Engineer: The target is the archaeal divalent-cation tolerance protein CutA: MASILVVTTTLPIEWTTEQIMKLKTKLISQQLAACVQSDKINSTYLWEGEIVSEDEWRLTIKTTKNHQDSLISALVENHPYDVPQIIHRLEETSSEYFNWVKQQVGN

The starting nanobody is: QVQLQESGGGLVQAGGSLRLSCTYSGQTSSIKTVGWFRQAPGKERETVATILLAIGITQYADAVKGRFTISRDNAKDTVYLEMNSLKPEDTAVYYCASIRQYGSHHETYNWGQGTQVTVSS

This is the structural model for those sequences.
Amino acid sequence: MASILVVTTTLPIEWTTEQIMKLKTKLISQQLAACVQSDKINSTYLWEGEIVSEDEWRLTIKTTKNHQDSLISALVENHPYDVPQIIHRLEETSSEYFNWVKQQVGN
Amino acid sequence: QVQLQESGGGLVQAGGSLRLSCTYSGQTSSIKTVGWFRQAPGKERETVATILLAIGITQYADAVKGRFTISRDNAKDTVYLEMNSLKPEDTAVYYCASIRQYGSHHETYNWGQGTQVTVSS
Repeated sequence: MASILVVTTTLPIEWTTEQIMKLKTKLISQQLAACVQSDKINSTYLWEGEIVSEDEWRLTIKTTKNHQDSLISALVENHPYDVPQIIHRLEETSSEYFNWVKQQVGN
Repeated sequence: QVQLQESGGGLVQAGGSLRLSCTYSGQTSSIKTVGWFRQAPGKERETVATILLAIGITQYADAVKGRFTISRDNAKDTVYLEMNSLKPEDTAVYYCASIRQYGSHHETYNWGQGTQVTVSS
């Protein structure tokens, strides 16, 4: 088994799929990510004493540990939120998938 | 300290066009999103359009979709509002401001002085 880096962030639901694609394409073309998935999620949290529930886009990004800092910097720079949620974790996968990911980001 | 200043307002006939400019200065690297807002006499200030400066993502109020275009020139620290097919209802003082966003929650700051747009019938 080998490990890849999985990074998640969220984006405003008001972004269209074309606008989401603009960011996904930028990350891929800059070789910061091998794959960027997007899905609609619902988030519930406390804001100024009130429970808020809202839909958001989630991006799930597959890359290598070597690209962690550059990917996070690119996400912060291009993110509409002042303090964006950016969470990362190492995930085990097959050697074959790890090698594909590594090849996509220019190891 | 960031300062925004609008220009380009004026008097125009219905159906006409104007281009507004919003120039920002100071600590400009801290600005992520700039918005155009307007306030007609006796009405609350309302959002017209916004642009995320880094990648040019835009949002528009329904009343202006298809008629107004927001754009930016990051090299000149300037955001534009191109207003076409103007209607008397577009008459207002137009302001630009910076926007901070926390999920669905927005705060506006660094308001400009405003520029008058008057559309005559």

Analyst: All structures and outcomes here are computed rather than measured, so real binding may differ.

Engineer: What do the binder substitutions p.Ile55Glu in CDR2 and p.Gly103Trp in CDR3 do?

Analyst: The modelled interface deteriorates sharply. Ile55 originally rests against target Lys26 and Asn78, its backbone hydrogen-bonded to Lys22, while Gly103 grazes target Glu54 and Tyr81. The variant cannot be placed reliably, so its contacts are unknown.

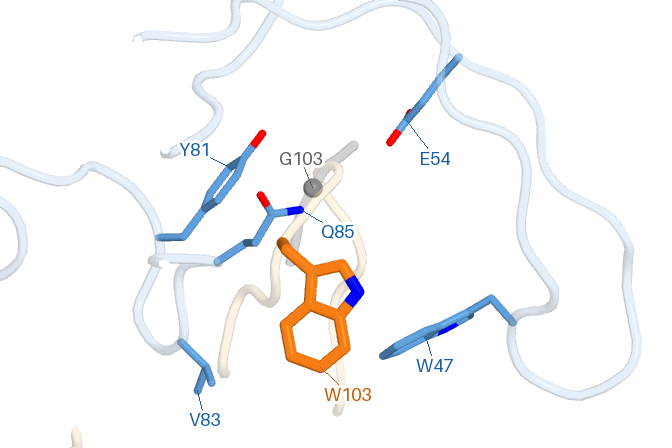
Binder p.Gly103Trp near target Trp47, Glu54 and Tyr81, with old in gray, new in orange and the target in blue. Throughout, dashed lines are the polar contacts of just the one model drawn; a bond that most other predictions lack is treated as absent in the text.

Engineer: What about p.Arg100Leu with p.His105Tyr, both in CDR3?

Analyst: The pair is predicted to be very harmful. Leu100 still touches target Asp82 but cannot form arginine's salt bridge. Tyr105 keeps target Val52, losing histidine's packing against Tyr45 and Trp47 and its hydrogen bond to Tyr45. Either substitution could be responsible.

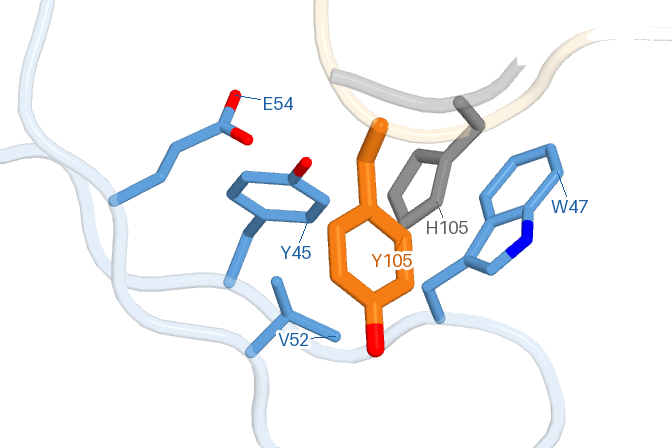
Binder p.His105Tyr beside target Tyr45, Trp47 and Val52.

Engineer: And p.Leu52Ser in CDR2 with p.Ser104Gln in CDR3?

Analyst: The predicted effect is strongly negative. Small, polar Ser52 gives up leucine's packing against target Trp15, His79 and Pro80. Gln104 lies against target Glu54 and Tyr81 and still hydrogen-bonds to Glu54, though no longer through its backbone.

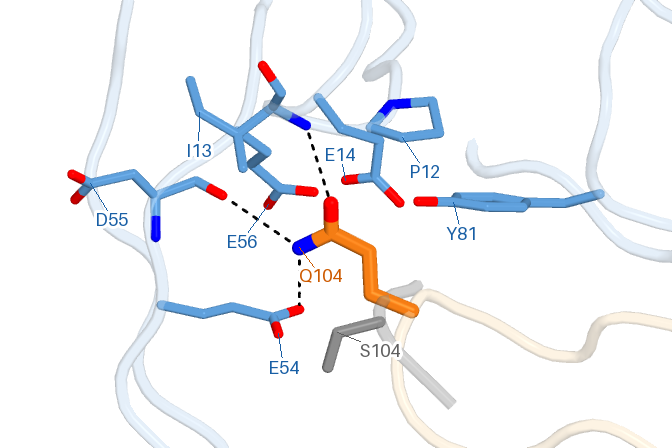
Binder p.Ser104Gln near target Glu54 and Tyr81.

Engineer: How do p.Gly56Leu and p.Ile57Ser fare in CDR2?

Analyst: This step is predicted to be highly deleterious, with no dependable placement. In the baseline, Gly56 only brushes target Lys22, whereas Ile57 covers target Trp15, Gln19 and Lys22. Losing that nonpolar cover may contribute.

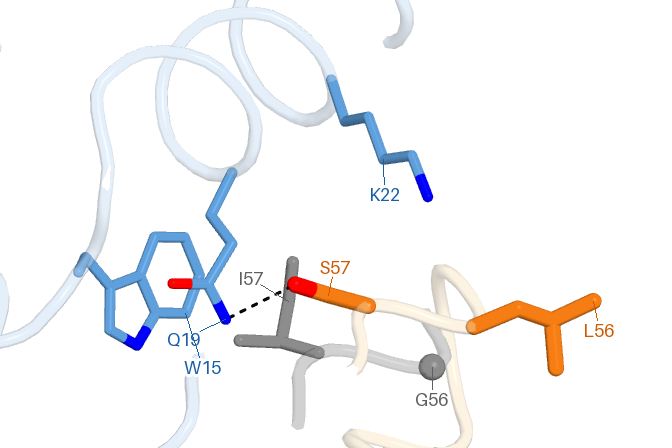
Binder p.Gly56Leu and p.Ile57Ser by target Trp15, Gln19 and Lys22.

Engineer: What follows from p.Lys32Ile in CDR1 with p.Leu52Trp?

Analyst: The modelled interface deteriorates greatly, and the arrangement becomes uncertain. Isoleucine's side chain cannot replace Lys32's hydrogen bonds to the target backbone at Val76 and His79. Tryptophan might also crowd leucine's site by target Trp15 and Pro80.

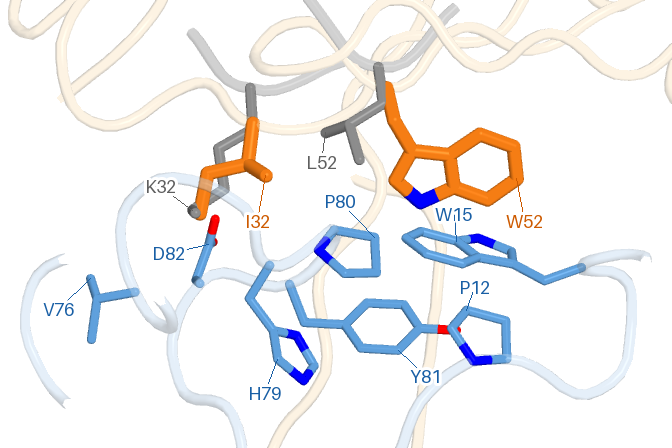
Binder p.Lys32Ile and p.Leu52Trp among target Trp15, Val76, His79 and Pro80.

Engineer: And p.Ile55His alone?

Analyst: It is predicted to be very harmful, leaving no trustworthy complex. Isoleucine's contacts with target Lys26 and Asn78 may call for an aliphatic side chain rather than a polar one, which also fits the glutamate result.

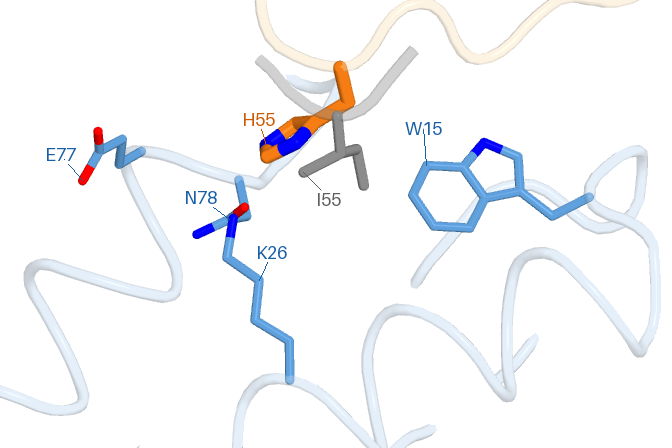
Binder p.Ile55His near target Lys26 and Asn78.

Engineer: What about p.Leu52Ile with p.Ser104Tyr?

Analyst: The predicted effect is strongly negative. Ile52 retains target Trp15 and Pro80 but loses His79. Tyr104 leans on target Glu54 without serine's hydrogen bonds, perhaps a poor exchange beside a carboxylate.

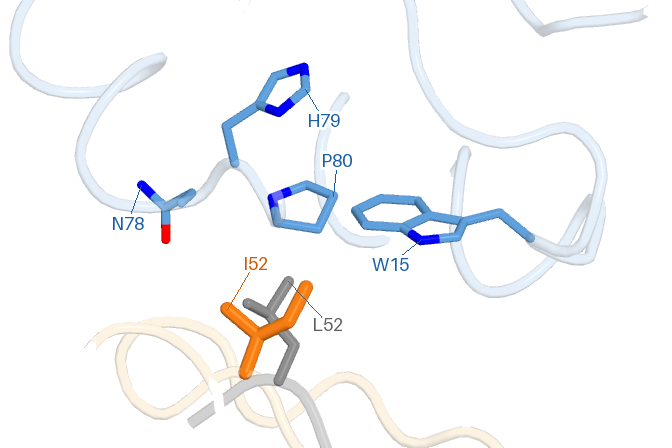
Binder p.Leu52Ile beside target Trp15, His79 and Pro80.

Engineer: How does p.Ile57Tyr with p.Arg100Gly compare?

Analyst: It is predicted to be severely deleterious. A larger ring replaces isoleucine at target Trp15, Gln19 and Lys22, and glycine cannot form the salt bridge to target Asp82. The new geometry is too uncertain to interpret.

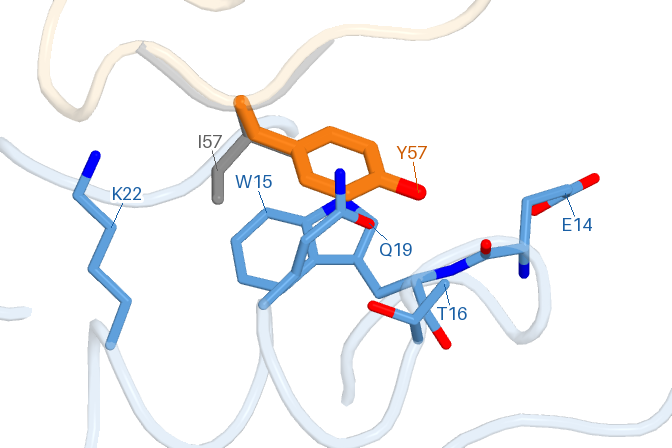
Binder p.Ile57Tyr, overlaid on the baseline pose, near target Trp15, Gln19 and Lys22.

Engineer: And p.Ala54Tyr in CDR2 with p.Arg100Lys?

Analyst: The modelled interface deteriorates, though less severely. Tyr54 extends alanine's contact with target Asn78 to Glu77. Lys100 touches target Asp82 without the salt bridge. This step cannot separate their effects.

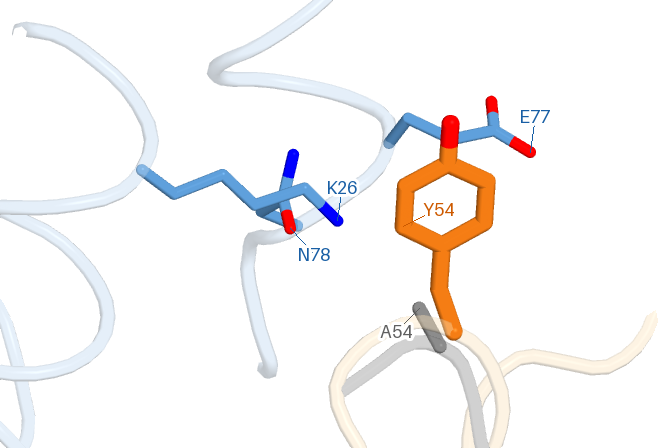
Binder p.Ala54Tyr by target Lys26, Glu77 and Asn78.

Engineer: What do p.Ile57Phe and p.Gln59Lys do in CDR2?

Analyst: Together they are predicted to be very harmful. Phe57 keeps isoleucine's partners, but Lys59 merely skims target Glu14. Target Gln19 loses its hydrogen bonds to binder Gln59 and the Thr58 backbone, a plausible cost.

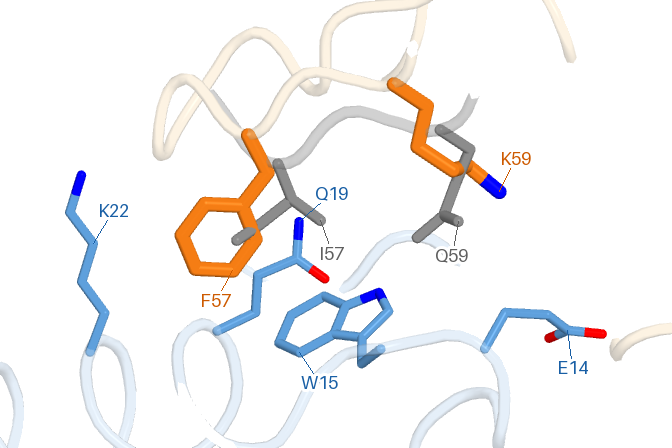
Binder p.Ile57Phe and p.Gln59Lys near target Glu14, Trp15 and Gln19.

Engineer: And p.Ile57His with p.Gln101Phe in CDR3?

Analyst: The predicted effect is negative. His57 holds target Trp15 and Gln19 but loses Lys22. Phe101 preserves packing against target Tyr81 and adds to the backbone's hydrogen bonding with Asp82. Greater polarity at position 57 may be the drawback.

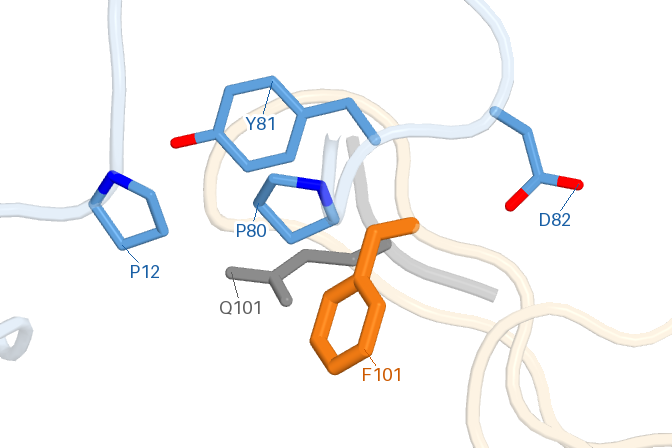
Binder p.Gln101Phe beside target Tyr81 and Asp82.

Engineer: What about p.Gln101Arg alone?

Analyst: The modelled interface improves, and this becomes the baseline. Arg101 keeps target Tyr81 and Asp82, reaches Pro12 and forms a salt bridge with Glu14. Its length and positive charge probably explain the gain. Nearby, binder His105 switches its hydrogen bond from target Tyr45 to Glu54.

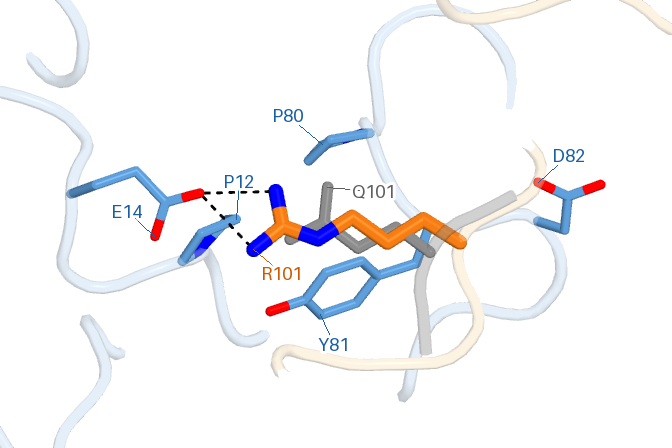
Binder p.Gln101Arg among target Pro12, Glu14, Tyr81 and Asp82.

Engineer: How does p.Gly56Glu fare on that baseline?

Analyst: It is predicted to be neutral and is not kept. Like glycine, glutamate hardly meets target Lys22, and no salt bridge forms despite the opposite charges.

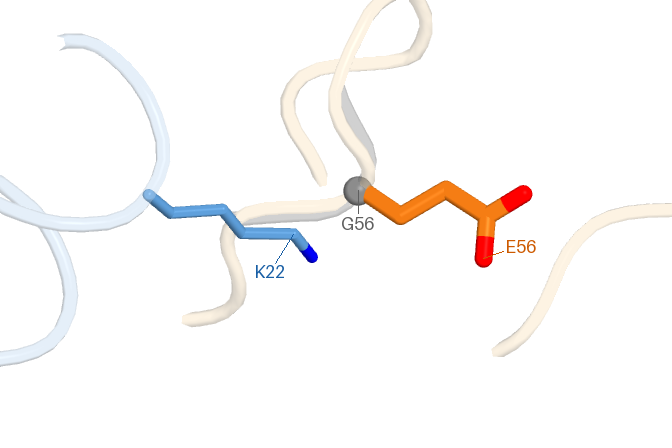
Binder p.Gly56Glu near target Lys22.

Engineer: And p.Thr33Ile in CDR1 with p.Ile55Leu?

Analyst: The pair is predicted to be beneficial, and both join the baseline. Ile33 settles against target Pro80, which threonine only grazed. Leu55 contacts target Leu23 and Asn78, where the baseline's Ile55 met Lys22, Leu23 and Lys26, and the backbone hydrogen bond to Lys22 goes. Better hydrophobic fit is plausible, but neither substitution can be credited alone.

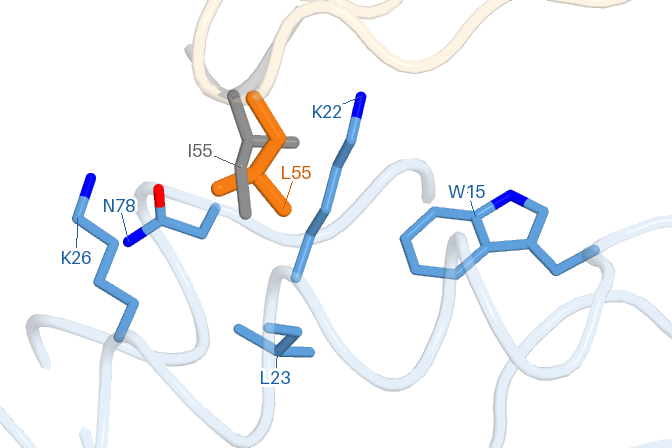
Binder p.Ile55Leu among target Lys22, Leu23, Lys26 and Asn78.

Engineer: What about p.Arg100Lys with p.Gly103Lys?

Analyst: The predicted effect is neutral, so the baseline stands. Position 100 loses its salt bridge to target Asp82. Lys103 gains one with target Glu56 and lies against Tyr45, whereas glycine only brushed Tyr81. Binder Ser104 loses its hydrogen bond to target Glu54, so gains and losses may cancel.

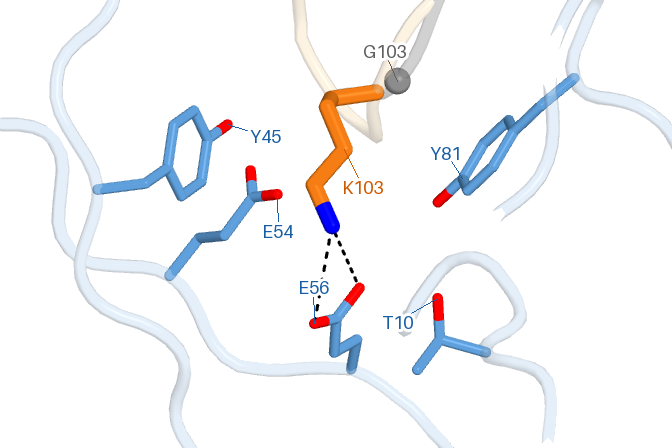
Binder p.Gly103Lys near target Tyr45, Glu54 and Glu56.

Engineer: And p.Gly56Glu with p.Arg100Lys?

Analyst: They are predicted to be harmless, but neither is carried forward. Binder Glu56 still scarcely reaches target Lys22, and here Lys100 preserves the salt bridge to target Asp82.

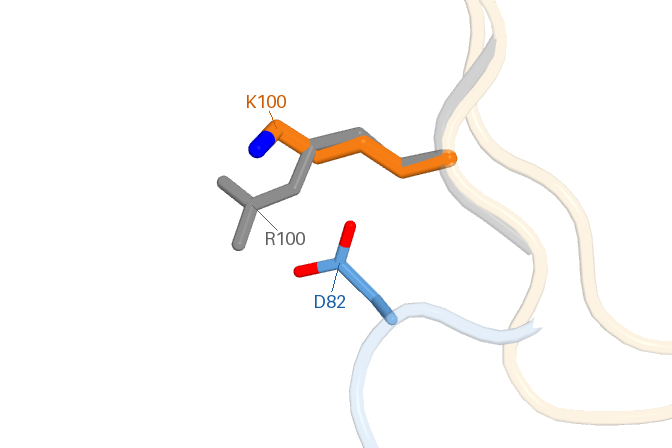
Binder p.Arg100Lys beside target Asp82.

Engineer: What does p.Leu52Ala do?

Analyst: It is predicted to be neutral, and leucine stays. Packing against target Trp15 and Pro80 disappears, so the contacts do not explain this tolerance. That cautions against blaming position 52 for the earlier paired setbacks.

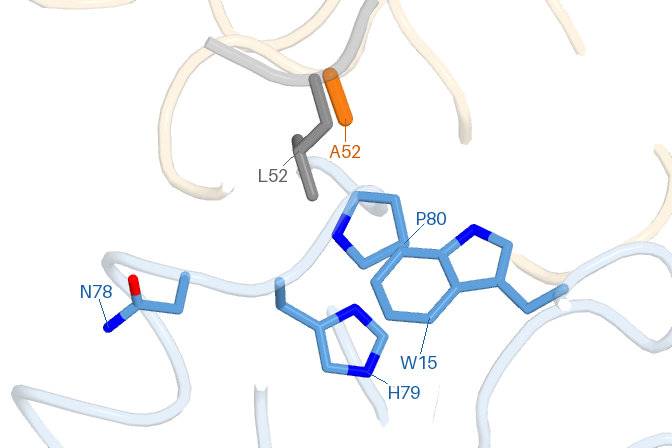
Binder p.Leu52Ala near target Trp15 and Pro80.

Engineer: How about p.Gly103Lys alone?

Analyst: The modelled interface neither improves nor deteriorates, so glycine remains. Lys103 again engages target Tyr45 and Glu56, possibly offset by binder Ser104 losing its bond to target Glu54 and binder His105 leaving target Val52.

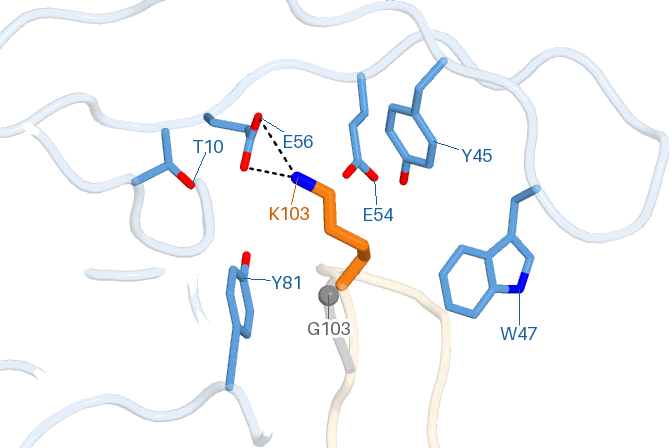
Binder p.Gly103Lys among target Tyr45, Trp47, Glu54 and Glu56.

Engineer: And p.Thr28Val in CDR1 with p.Gly103Lys?

Analyst: The predicted effect is neutral, and neither is adopted. Position 28 makes no lasting target contact with either side chain. Lys103 again reaches target Tyr45 and Glu56, while binder Ser104 loses its hydrogen bond.

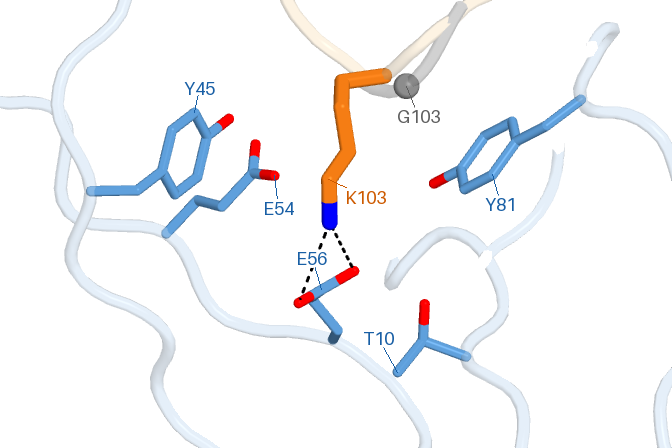
Binder p.Gly103Lys by target Tyr45, Glu56 and Tyr81.

Engineer: Which design comes out best overall?

Analyst: The one carrying p.Thr33Ile, p.Ile55Leu and p.Gln101Arg, whose confidently modelled interface improves on the start: QVQLQESGGGLVQAGGSLRLSCTYSGQTSSIKIVGWFRQAPGKERETVATILLALGITQYADAVKGRFTISRDNAKDTVYLEMNSLKPEDTAVYYCASIRRYGSHHETYNWGQGTQVTVSS

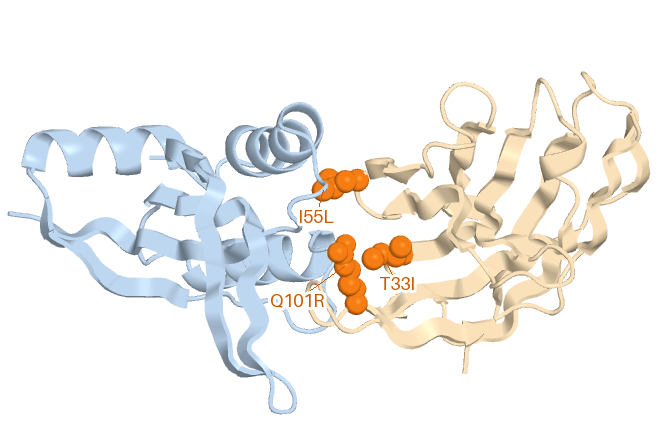
The final complex, with the target pale blue, the binder pale orange and substituted side chains as orange spheres.

Engineer: What does this target want from a binder?

Analyst: The predictions favor aliphatic side chains in CDR1 and CDR2: Ile33 against target Pro80, Leu55 against target Leu23 and Asn78, and Ile57 against target Trp15 and Gln19. In CDR3 they favor a long, positive Arg101 reaching target Glu14, the only gain traced to a single substitution.

They also favor keeping the binder's polar contacts, though that evidence comes from paired substitutions: Lys32 to the target backbone, Thr58 and Gln59 to target Gln19, Ser104 and His105 to target Glu54, and a positive residue at 100 near target Asp82.

They argue against histidine or glutamate at binder position 55 and, less directly, polar or aromatic replacements at 57 and larger residues at 104. Alanine at 52, glutamate at 56 and lysine at 103 are tolerated without benefit, so even a new salt bridge need not raise predicted affinity when neighboring contacts are lost.